The target is the UPF0342 protein AKL21_01710.

Target sequence: MANIYDTANQLEREIRESQQFGDLKASFERLKENQEAHALFQEFQQLQQGLHEKMMSGEEISEEDAKKAQELAERVQKEDLINELMQKEQAFSAVVNDLNRIIMGPVHELYN

Starting nanobody, numbered sequentially along the chain: QWQLVESGGGLVQAGGSLRLSCTASGFPLVAFSMGWYRQTAGNEREWVAAIGVLGGTKYADSVKGRFTISRDNAKNTVYLQMNSLKPEDTAVYYCAAGLKNGPLGPGGFDYWGQGTPVTVSS

The two are predicted to dock like this:
């Protein structure tokens, strides 16, 4: 008897075994091995989250926030480990987008 | 207080070129992924191009080889160079910015400009 959740669990296993996920995982593990690069990445993610929250709430983004964003972005752009990670995230994101398009197909057909 | 303002739109003959600009105020563009969308009357917005924080680019198949997205973080501006324009490229073009939580996950655009119209005549 087919079960949609059994199929989803199989998909999850196949995602774990995919080239794109394997590459993403490997790039993240390499980043974690470099303490300075890993800390920089975390700091940049925290800054991005803070900017997002201010924009959503209407809170003003200060000149100090903007200067920090510029400084961190310049350092991030020079870090090959972070560059590699972001490239692998983009490749994996393409897989997720394709899967979502497939899953939403029946719904999209309903409204067309 | 923040905004994205597109400019550079207008009327152009088929085969011609235009460069669109999108300038951010009130937030630092450098921390955002940026994209361009376009919309014709009565239709949903169509993705055109995107550029990541580190400069990686992607394009819709319909514009590959003709359009180039670029960014100038010092000017807080993103550009769309549109060459070999076709009547089918006629639309209102929108700039968008996106930030995602988590491990720099799939794209999505949360912040939008008001649009700039482009008309390509035959």
């Amino acid at each position: 008897m087919a079960n949609i959740y059994d199929t989803a669990n199989q998909l999850e296993r196949e995602i774990r075994e995919s080239q794109q996920f394997g590459d993403l995982k490997a790039s993240f593990e390499r980043l974690k091995e470099n303490q300075e690069a890993h800390a920089l990445f975390q700091e940049f993610q925290q800054l991005q989250q803070g900017l997002h929250e201010k924009m959503m709430s209407g809170e003003e983004i200060s000149e100090e926030d903007a200067k920090k964003a510029q400084e961190l972005a310049e350092r991030v752009q020079k870090e090959d480990l972070i560059n590699e990670l972001m490239q692998k995230e983009q490749a994996f994101s393409a897989v997720v987008n394709d899967l979502n398009r497939i899953i939403m197909g029946p719904v999209h057909e309903l409204y067309n | 207080q923040w905004q994205l303002v597109e400019s550079g739109g207008g009327l152009v003959q088929a085969g011609g070129s235009l460069r669109l600009s999108c300038t951010a105020s009130g937030f630092p563009l450098v921390a955002f992924s940026m994209g361009w969308y376009r919309q014709t009357a009565g239709n949903e917005r169509e993705w055109v191009a995107a550029i990541g924080v580190l400069g990686g680019t992607k394009y819709a198949d319909s514009v590959k080889g003709r359009f180039t997205i670029s960014r100038d973080n010092a000017k807080n501006t993103v550009y769309l160079q549109m060459n070999s324009l076709k009547p089918e490229d006629t639309a209102v073009y929108y700039c968008a910015a996106g930030l995602k939580n988590g491990p720099l996950g799939p794209g999505g655009f949360d912040y939008w400009g008001q649009g700039t119209p482009v008309t390509v005549s035959s």

All structures here are computed, and every verdict on binding comes from a prediction, not a measurement.

## Mutant 1: Y111E

Y111E, in CDR3, is predicted to be harmful relative to the starting design. The binder's tyrosine hydrogen-bonds to target His52 and lies against Met55, whereas glutamate only grazes target Met56. This patch probably suits a ring that offers both a broad face and a polar tip.

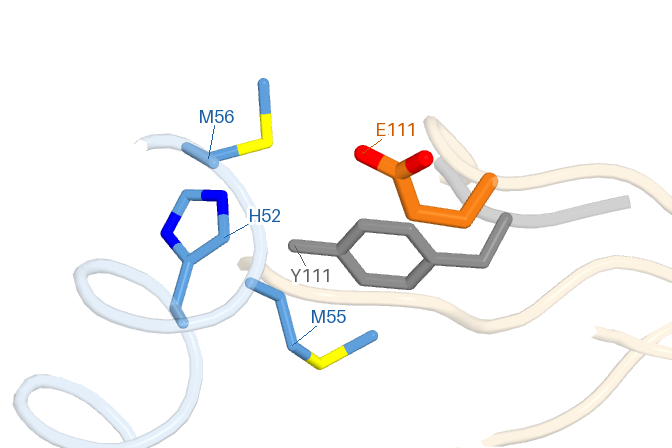
Y111E beside target His52, Met55 and Met56, with the old side chain gray, the new one orange and target residues blue. Dashes in these pictures mark polar contacts in a single prediction; the description keeps to bonds found in a majority of the models.

## Mutant 2: A31G/Y111Q

The pair A31G/Y111Q is predicted to be very harmful. Beforehand, CDR1's Ala31 makes a backbone hydrogen bond to target Gln48, and binder Tyr111 engages target His52 and Met55. The mutant cannot be placed reliably, so its contacts are unknown and neither mutation can be singled out.

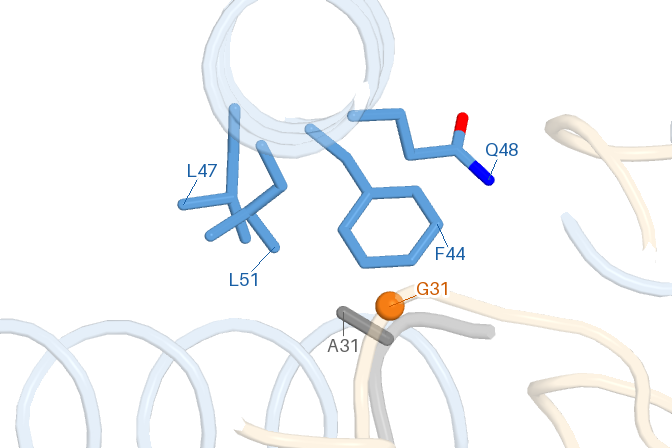
A31G with target Phe44, Leu47, Gln48 and Leu51.

## Mutant 3: K58I/L104I

K58I/L104I is predicted to be helpful and becomes the best design so far. In CDR2, Lys58 brushes target Gln90 and Ala94, while isoleucine brushes only Gln90. In CDR3, Leu104 rests against target Glu89, while isoleucine finds no consistent partner. These contacts do not explain the gain.

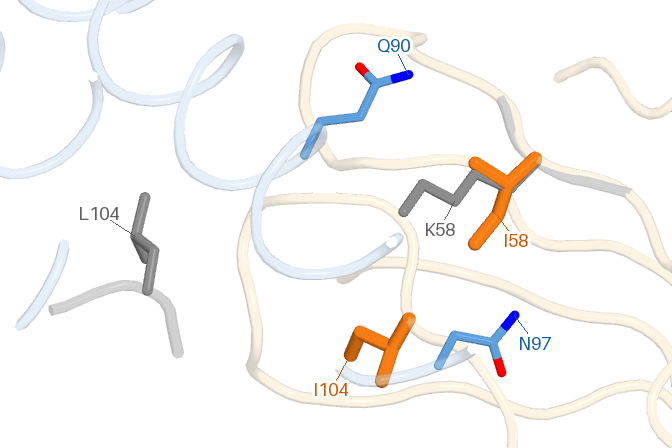
K58I/L104I near target Gln90 and Asn97, with the old binder laid onto the new pose.

## Mutant 4: V53Y/L99T

Predicted to be harmless but no improvement, V53Y/L99T is not kept. The CDR2 tyrosine retains valine's contact with target Phe44 and adds Gln48 and Met86. The CDR3 threonine retains leucine's contact with target Gln48 but loses His52. A gain and a loss may cancel, or both may matter little.

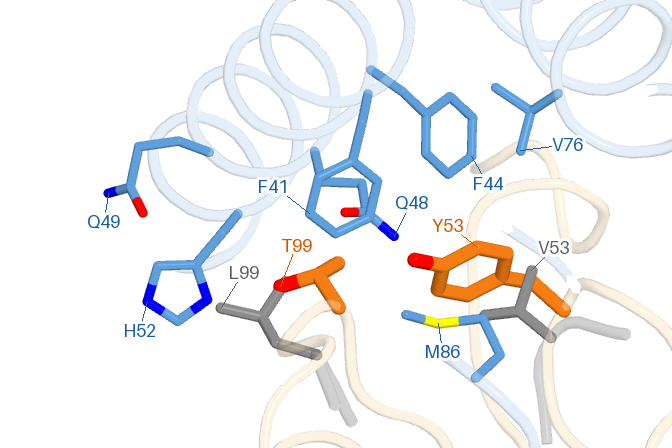
V53Y/L99T among target Phe44, Gln48, His52 and Met86.

## Mutant 5: L99R

L99R is predicted to be neutral, so leucine stays. Like leucine, arginine lies against target Gln48 and His52, and it adds a backbone hydrogen bond to Gln48 and a hydrogen bond to Gln49. The extra bonds bring no evident benefit here, perhaps because they merely replace bonds to water.

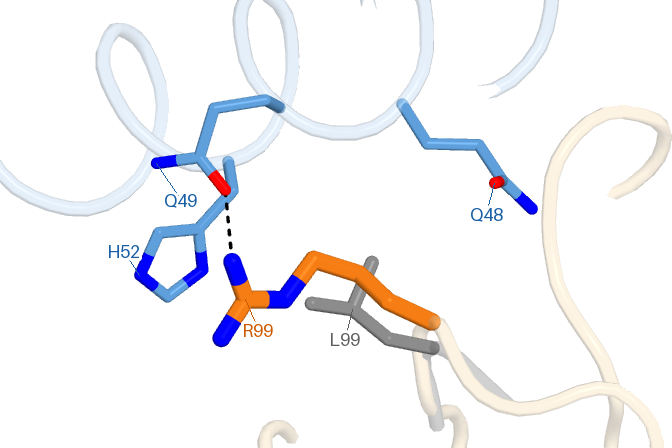
L99R with target Gln48, Gln49 and His52.

## Mutant 6: G26E/F32V

Together, the CDR1 mutations G26E/F32V are predicted to be very harmful. Binder position 26 only skims target Ile61 either way. Binder Phe32 covers target Leu51 and Met55, but valine holds neither, and binder Tyr111 loses its hydrogen bond to target His52. Removing the ring is the likelier cause, though it is not tested alone.

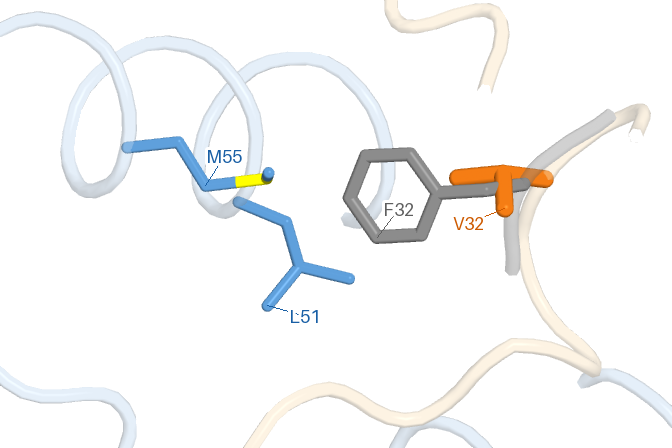
F32V beside target Leu51 and Met55.

## Mutant 7: P28F

For P28F, also in CDR1, the predicted effect is severely harmful. Proline nestles among target Leu51, Ile61, Ala66 and Ala69. Phenylalanine keeps only Ile61 and Ala66, and binder Val30 loses target Ala73. This hydrophobic site seems to depend on proline's compact shape or its restraint of the loop.

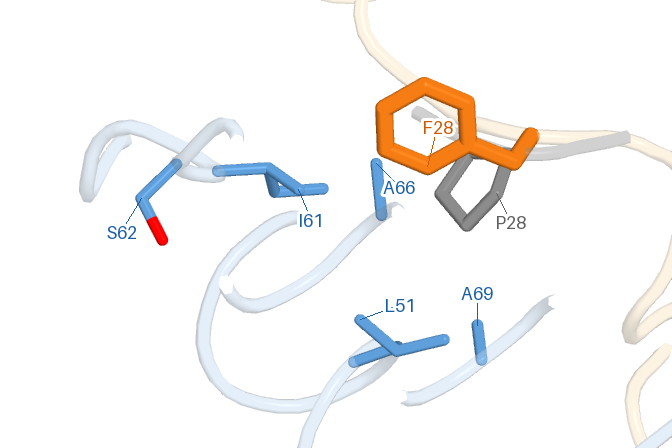
P28F among target Leu51, Ile61, Ala66 and Ala69.

## Mutant 8: V30I/L99D

V30I/L99D is predicted to be harmful. In CDR1, isoleucine keeps target Ala73 but trades Ala69 for Gln70, while binder Pro28 loses target Leu51. The aspartate gains a hydrogen bond to target His52 but gives up Gln48. Either a displaced CDR1 or the short, charged side chain could be responsible.

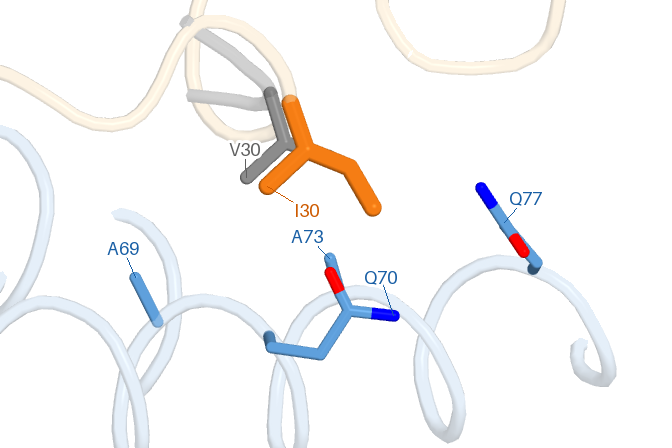
V30I with target Ala69, Gln70, Ala73 and Gln77.

## Mutant 9: L54A

L54A, in CDR2, is predicted to be helpful and is carried forward. Leucine touches target Val76, Gln77, Asn83 and Met86, and alanine only Asn83. However, neighbouring binder Val53 gains a backbone hydrogen bond to target Gln77 and contact with Met86. Less bulk plausibly lets the loop settle closer.

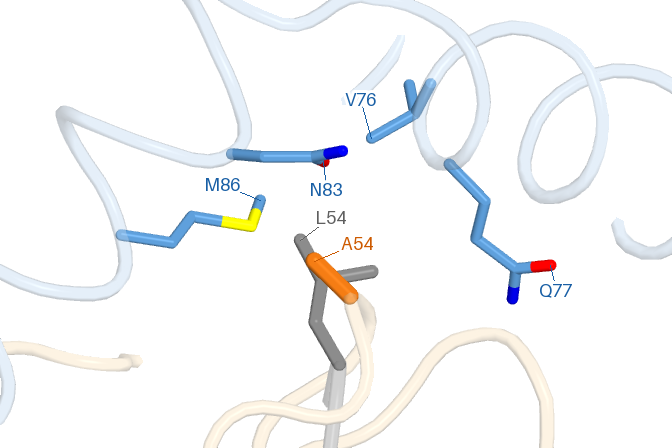
L54A near target Val76, Gln77, Asn83 and Met86.

## Mutant 10: P28V/T57L

A harmful effect is predicted for P28V/T57L. Valine keeps proline's contacts with target Ala66 and Ala69 but loses Leu51 and Ile61. CDR2 position 57 hardly reaches target Gln90 with either residue. Suspicion therefore falls on losing the proline, even to another small hydrophobic residue.

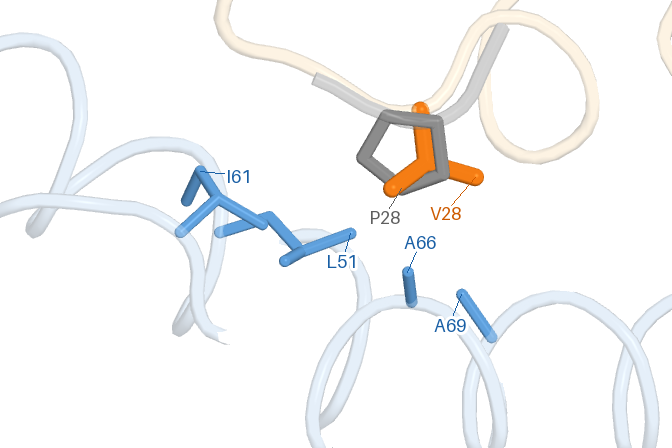
P28V among target Leu51, Ile61, Ala66 and Ala69.

## Mutant 11: A31G/F32P

A31G/F32P is predicted to be very harmful. The original residues supply a backbone hydrogen bond to target Gln48 and a ring against Leu51 and Met55, and the mutant yields no trustworthy complex to compare. A flexible glycine beside a constrained proline may distort CDR1, on top of removing the ring.

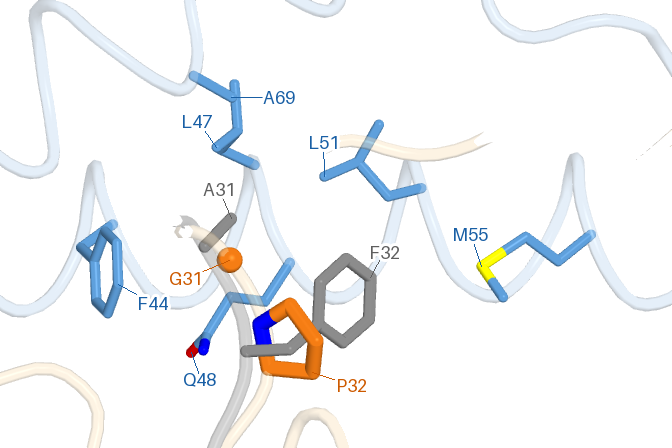
A31G/F32P with target Phe44, Gln48, Leu51 and Met55.

## Mutant 12: L99R

Made in the design carrying Ala54, L99R is predicted to be helpful and joins the best design so far. Arginine preserves leucine's packing with target Gln48 and His52 and adds a hydrogen bond to Gln49, though the backbone bond to Gln48 goes. Elsewhere, binder Trp2, Asn101 and Pro103 gain contacts with target Met55, Ser93 and Asn97, respectively. Since this mutation is neutral in mutant 5, its value may depend on how the whole binder sits.

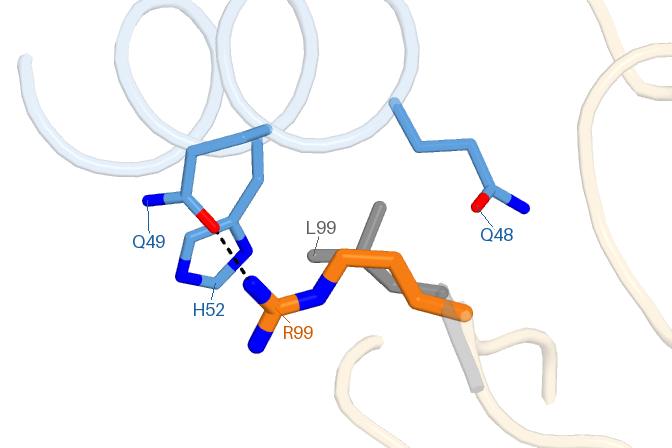
L99R beside target Gln48, Gln49 and His52.

## Mutant 13: G56S

G56S, in CDR2, is predicted to be harmless, with no gain, and is not adopted. Serine keeps glycine's backbone hydrogen bond to target Gln90 and adds another through its side chain. There appears to be room for a hydroxyl but little need for one.

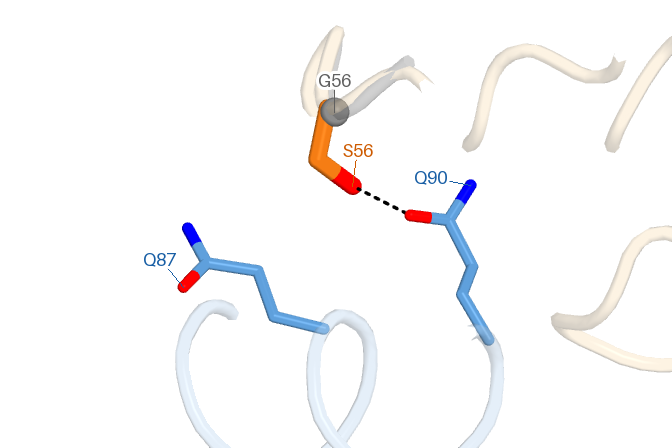
G56S near target Gln87 and Gln90.

## Mutant 14: R99I

The prediction for R99I is neutral, and arginine remains. Isoleucine still lies against target Gln48 and His52 but cannot hydrogen-bond to Gln49. That bond therefore looks dispensable and is unlikely to explain mutant 12 by itself.

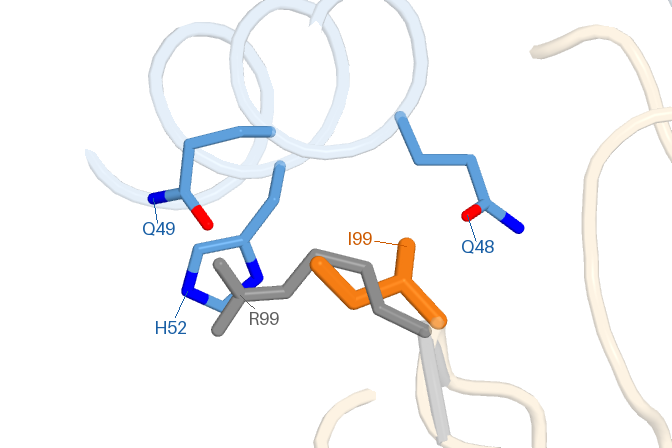
R99I with target Gln48, Gln49 and His52.

## Mutant 15: A31S/Y111D

A31S/Y111D is predicted to be strongly harmful. Serine preserves alanine's backbone bond to target Gln48. Aspartate still hydrogen-bonds to target His52 but loses tyrosine's packing against His52, Met55 and Met56, and other CDR3 contacts fall away. Alongside Y111E, this suggests that the ring matters, although serine may share the blame.

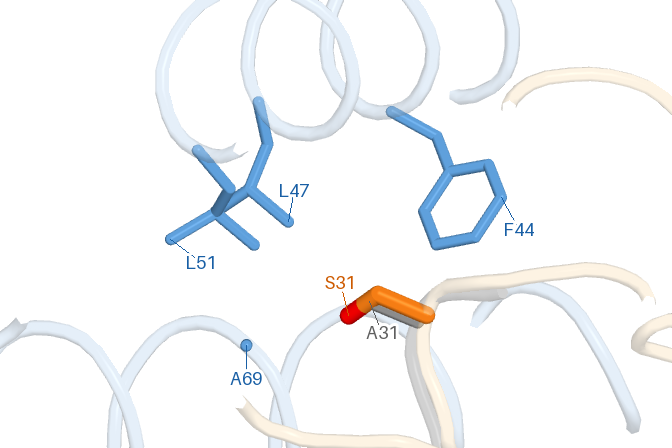
A31S among target Phe44, Leu47, Leu51 and Ala69.

## Mutant 16: P28W

P28W is predicted to be harmful. Like phenylalanine, tryptophan reaches target Ile61 and Ala66 but gives up proline's contacts with Leu51 and Ala69. Extra hydrophobic surface apparently cannot replace proline's fit.

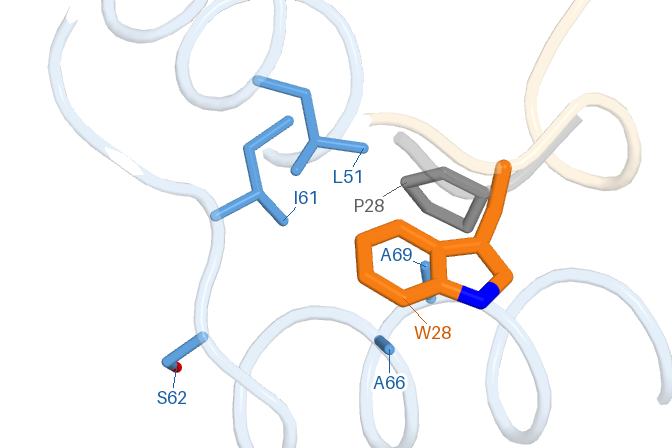
P28W among target Leu51, Ile61, Ala66 and Ala69.

## Mutant 17: I104V

Shortening a CDR3 side chain with I104V is predicted to be harmless but no better, so isoleucine stays. Packing against target Ser93 gives way to a backbone hydrogen bond, while binder Asn101 loses its own bond to that serine. The exchange seems roughly even.

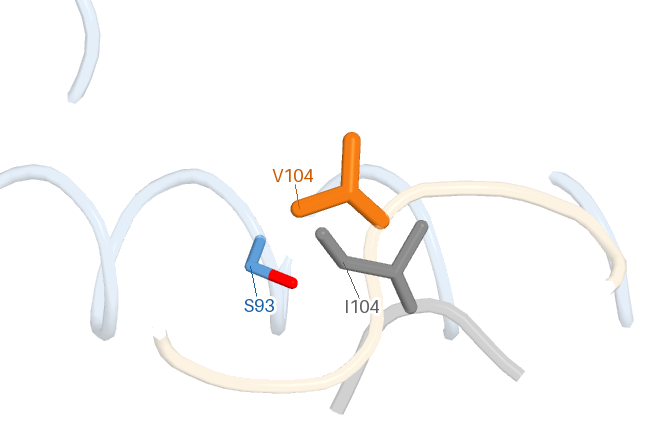
I104V beside target Ser93.

## Mutant 18: N101L

In CDR3, N101L is predicted to be harmful. Asparagine touches target Met86 and hydrogen-bonds to Glu89 and, through the backbone, Ser93. Leucine makes no lasting contact, and binder Pro103 loses target Ser93 and Asn97. The small polar side chain probably helps seat this loop.

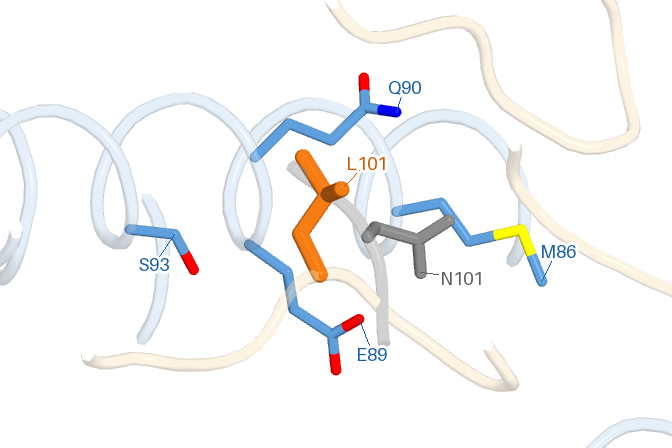
N101L with target Met86, Glu89, Gln90 and Ser93.

## Mutant 19: A54S/F109V

A54S/F109V is predicted to be helpful and is kept. Serine retains alanine's contact with target Asn83 and adds a hydrogen bond to it. CDR3 position 109 has no stable target partner before or after, yet its loop's contacts shift: binder Ile104 gains target Gln90, while binder Asn101 loses its bonds to target Glu89 and Ser93. The benefit could come from the hydroxyl, an indirect effect on CDR3, or both.

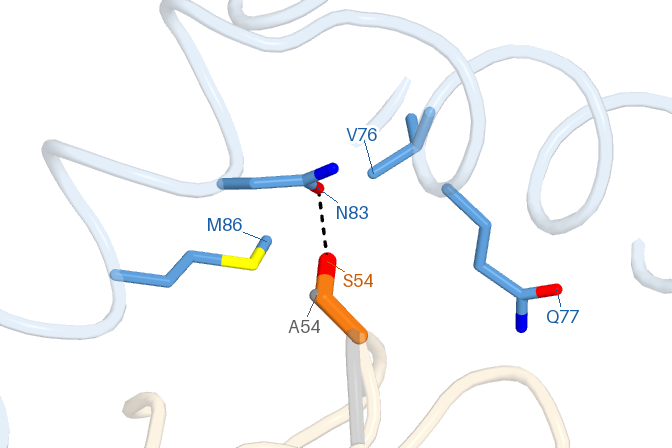
A54S near target Val76, Gln77, Asn83 and Met86.

## The resulting design and what the target wants

Mutant 19 is the best overall. It carries L54S/K58I/L99R/L104I/F109V and is predicted to bind far better than the start, with a confidently modelled interface.

Final sequence: QWQLVESGGGLVQAGGSLRLSCTASGFPLVAFSMGWYRQTAGNEREWVAAIGVSGGTIYADSVKGRFTISRDNAKNTVYLQMNSLKPEDTAVYYCAAGRKNGPIGPGGVDYWGQGTPVTVSS

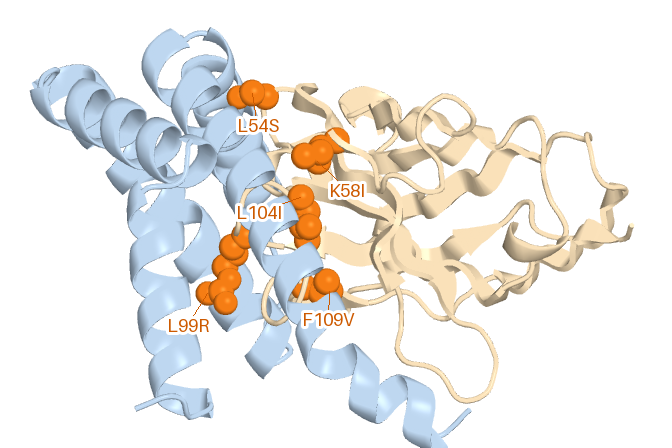
The whole final complex, with the target pale blue, the binder pale orange and side chains that differ from the start as orange spheres.

The predictions favor close-fitting cover of the target's surface around Leu51, His52 and Met55. On the binder, that means proline at 28, phenylalanine at 32 and tyrosine at 111. Binder Ala31, whose backbone bonds to target Gln48, is prudent to keep, although it and Phe32 are changed only in double mutants.

Along the target's Asn83 to Asn97 stretch, they favor a small residue at binder position 54 and asparagine over leucine at 101, and accept isoleucine or valine at 104. Binder position 99 takes arginine or isoleucine against target Gln48 and His52.

The changes to avoid, by these predictions, are large rings at binder position 28, acidic residues at 111, loss of the ring at 32 and leucine's bulk at 54. Added hydrogen bonds alone do not reliably improve predicted binding, and a neutral mutation can merit another try once a different loop has changed.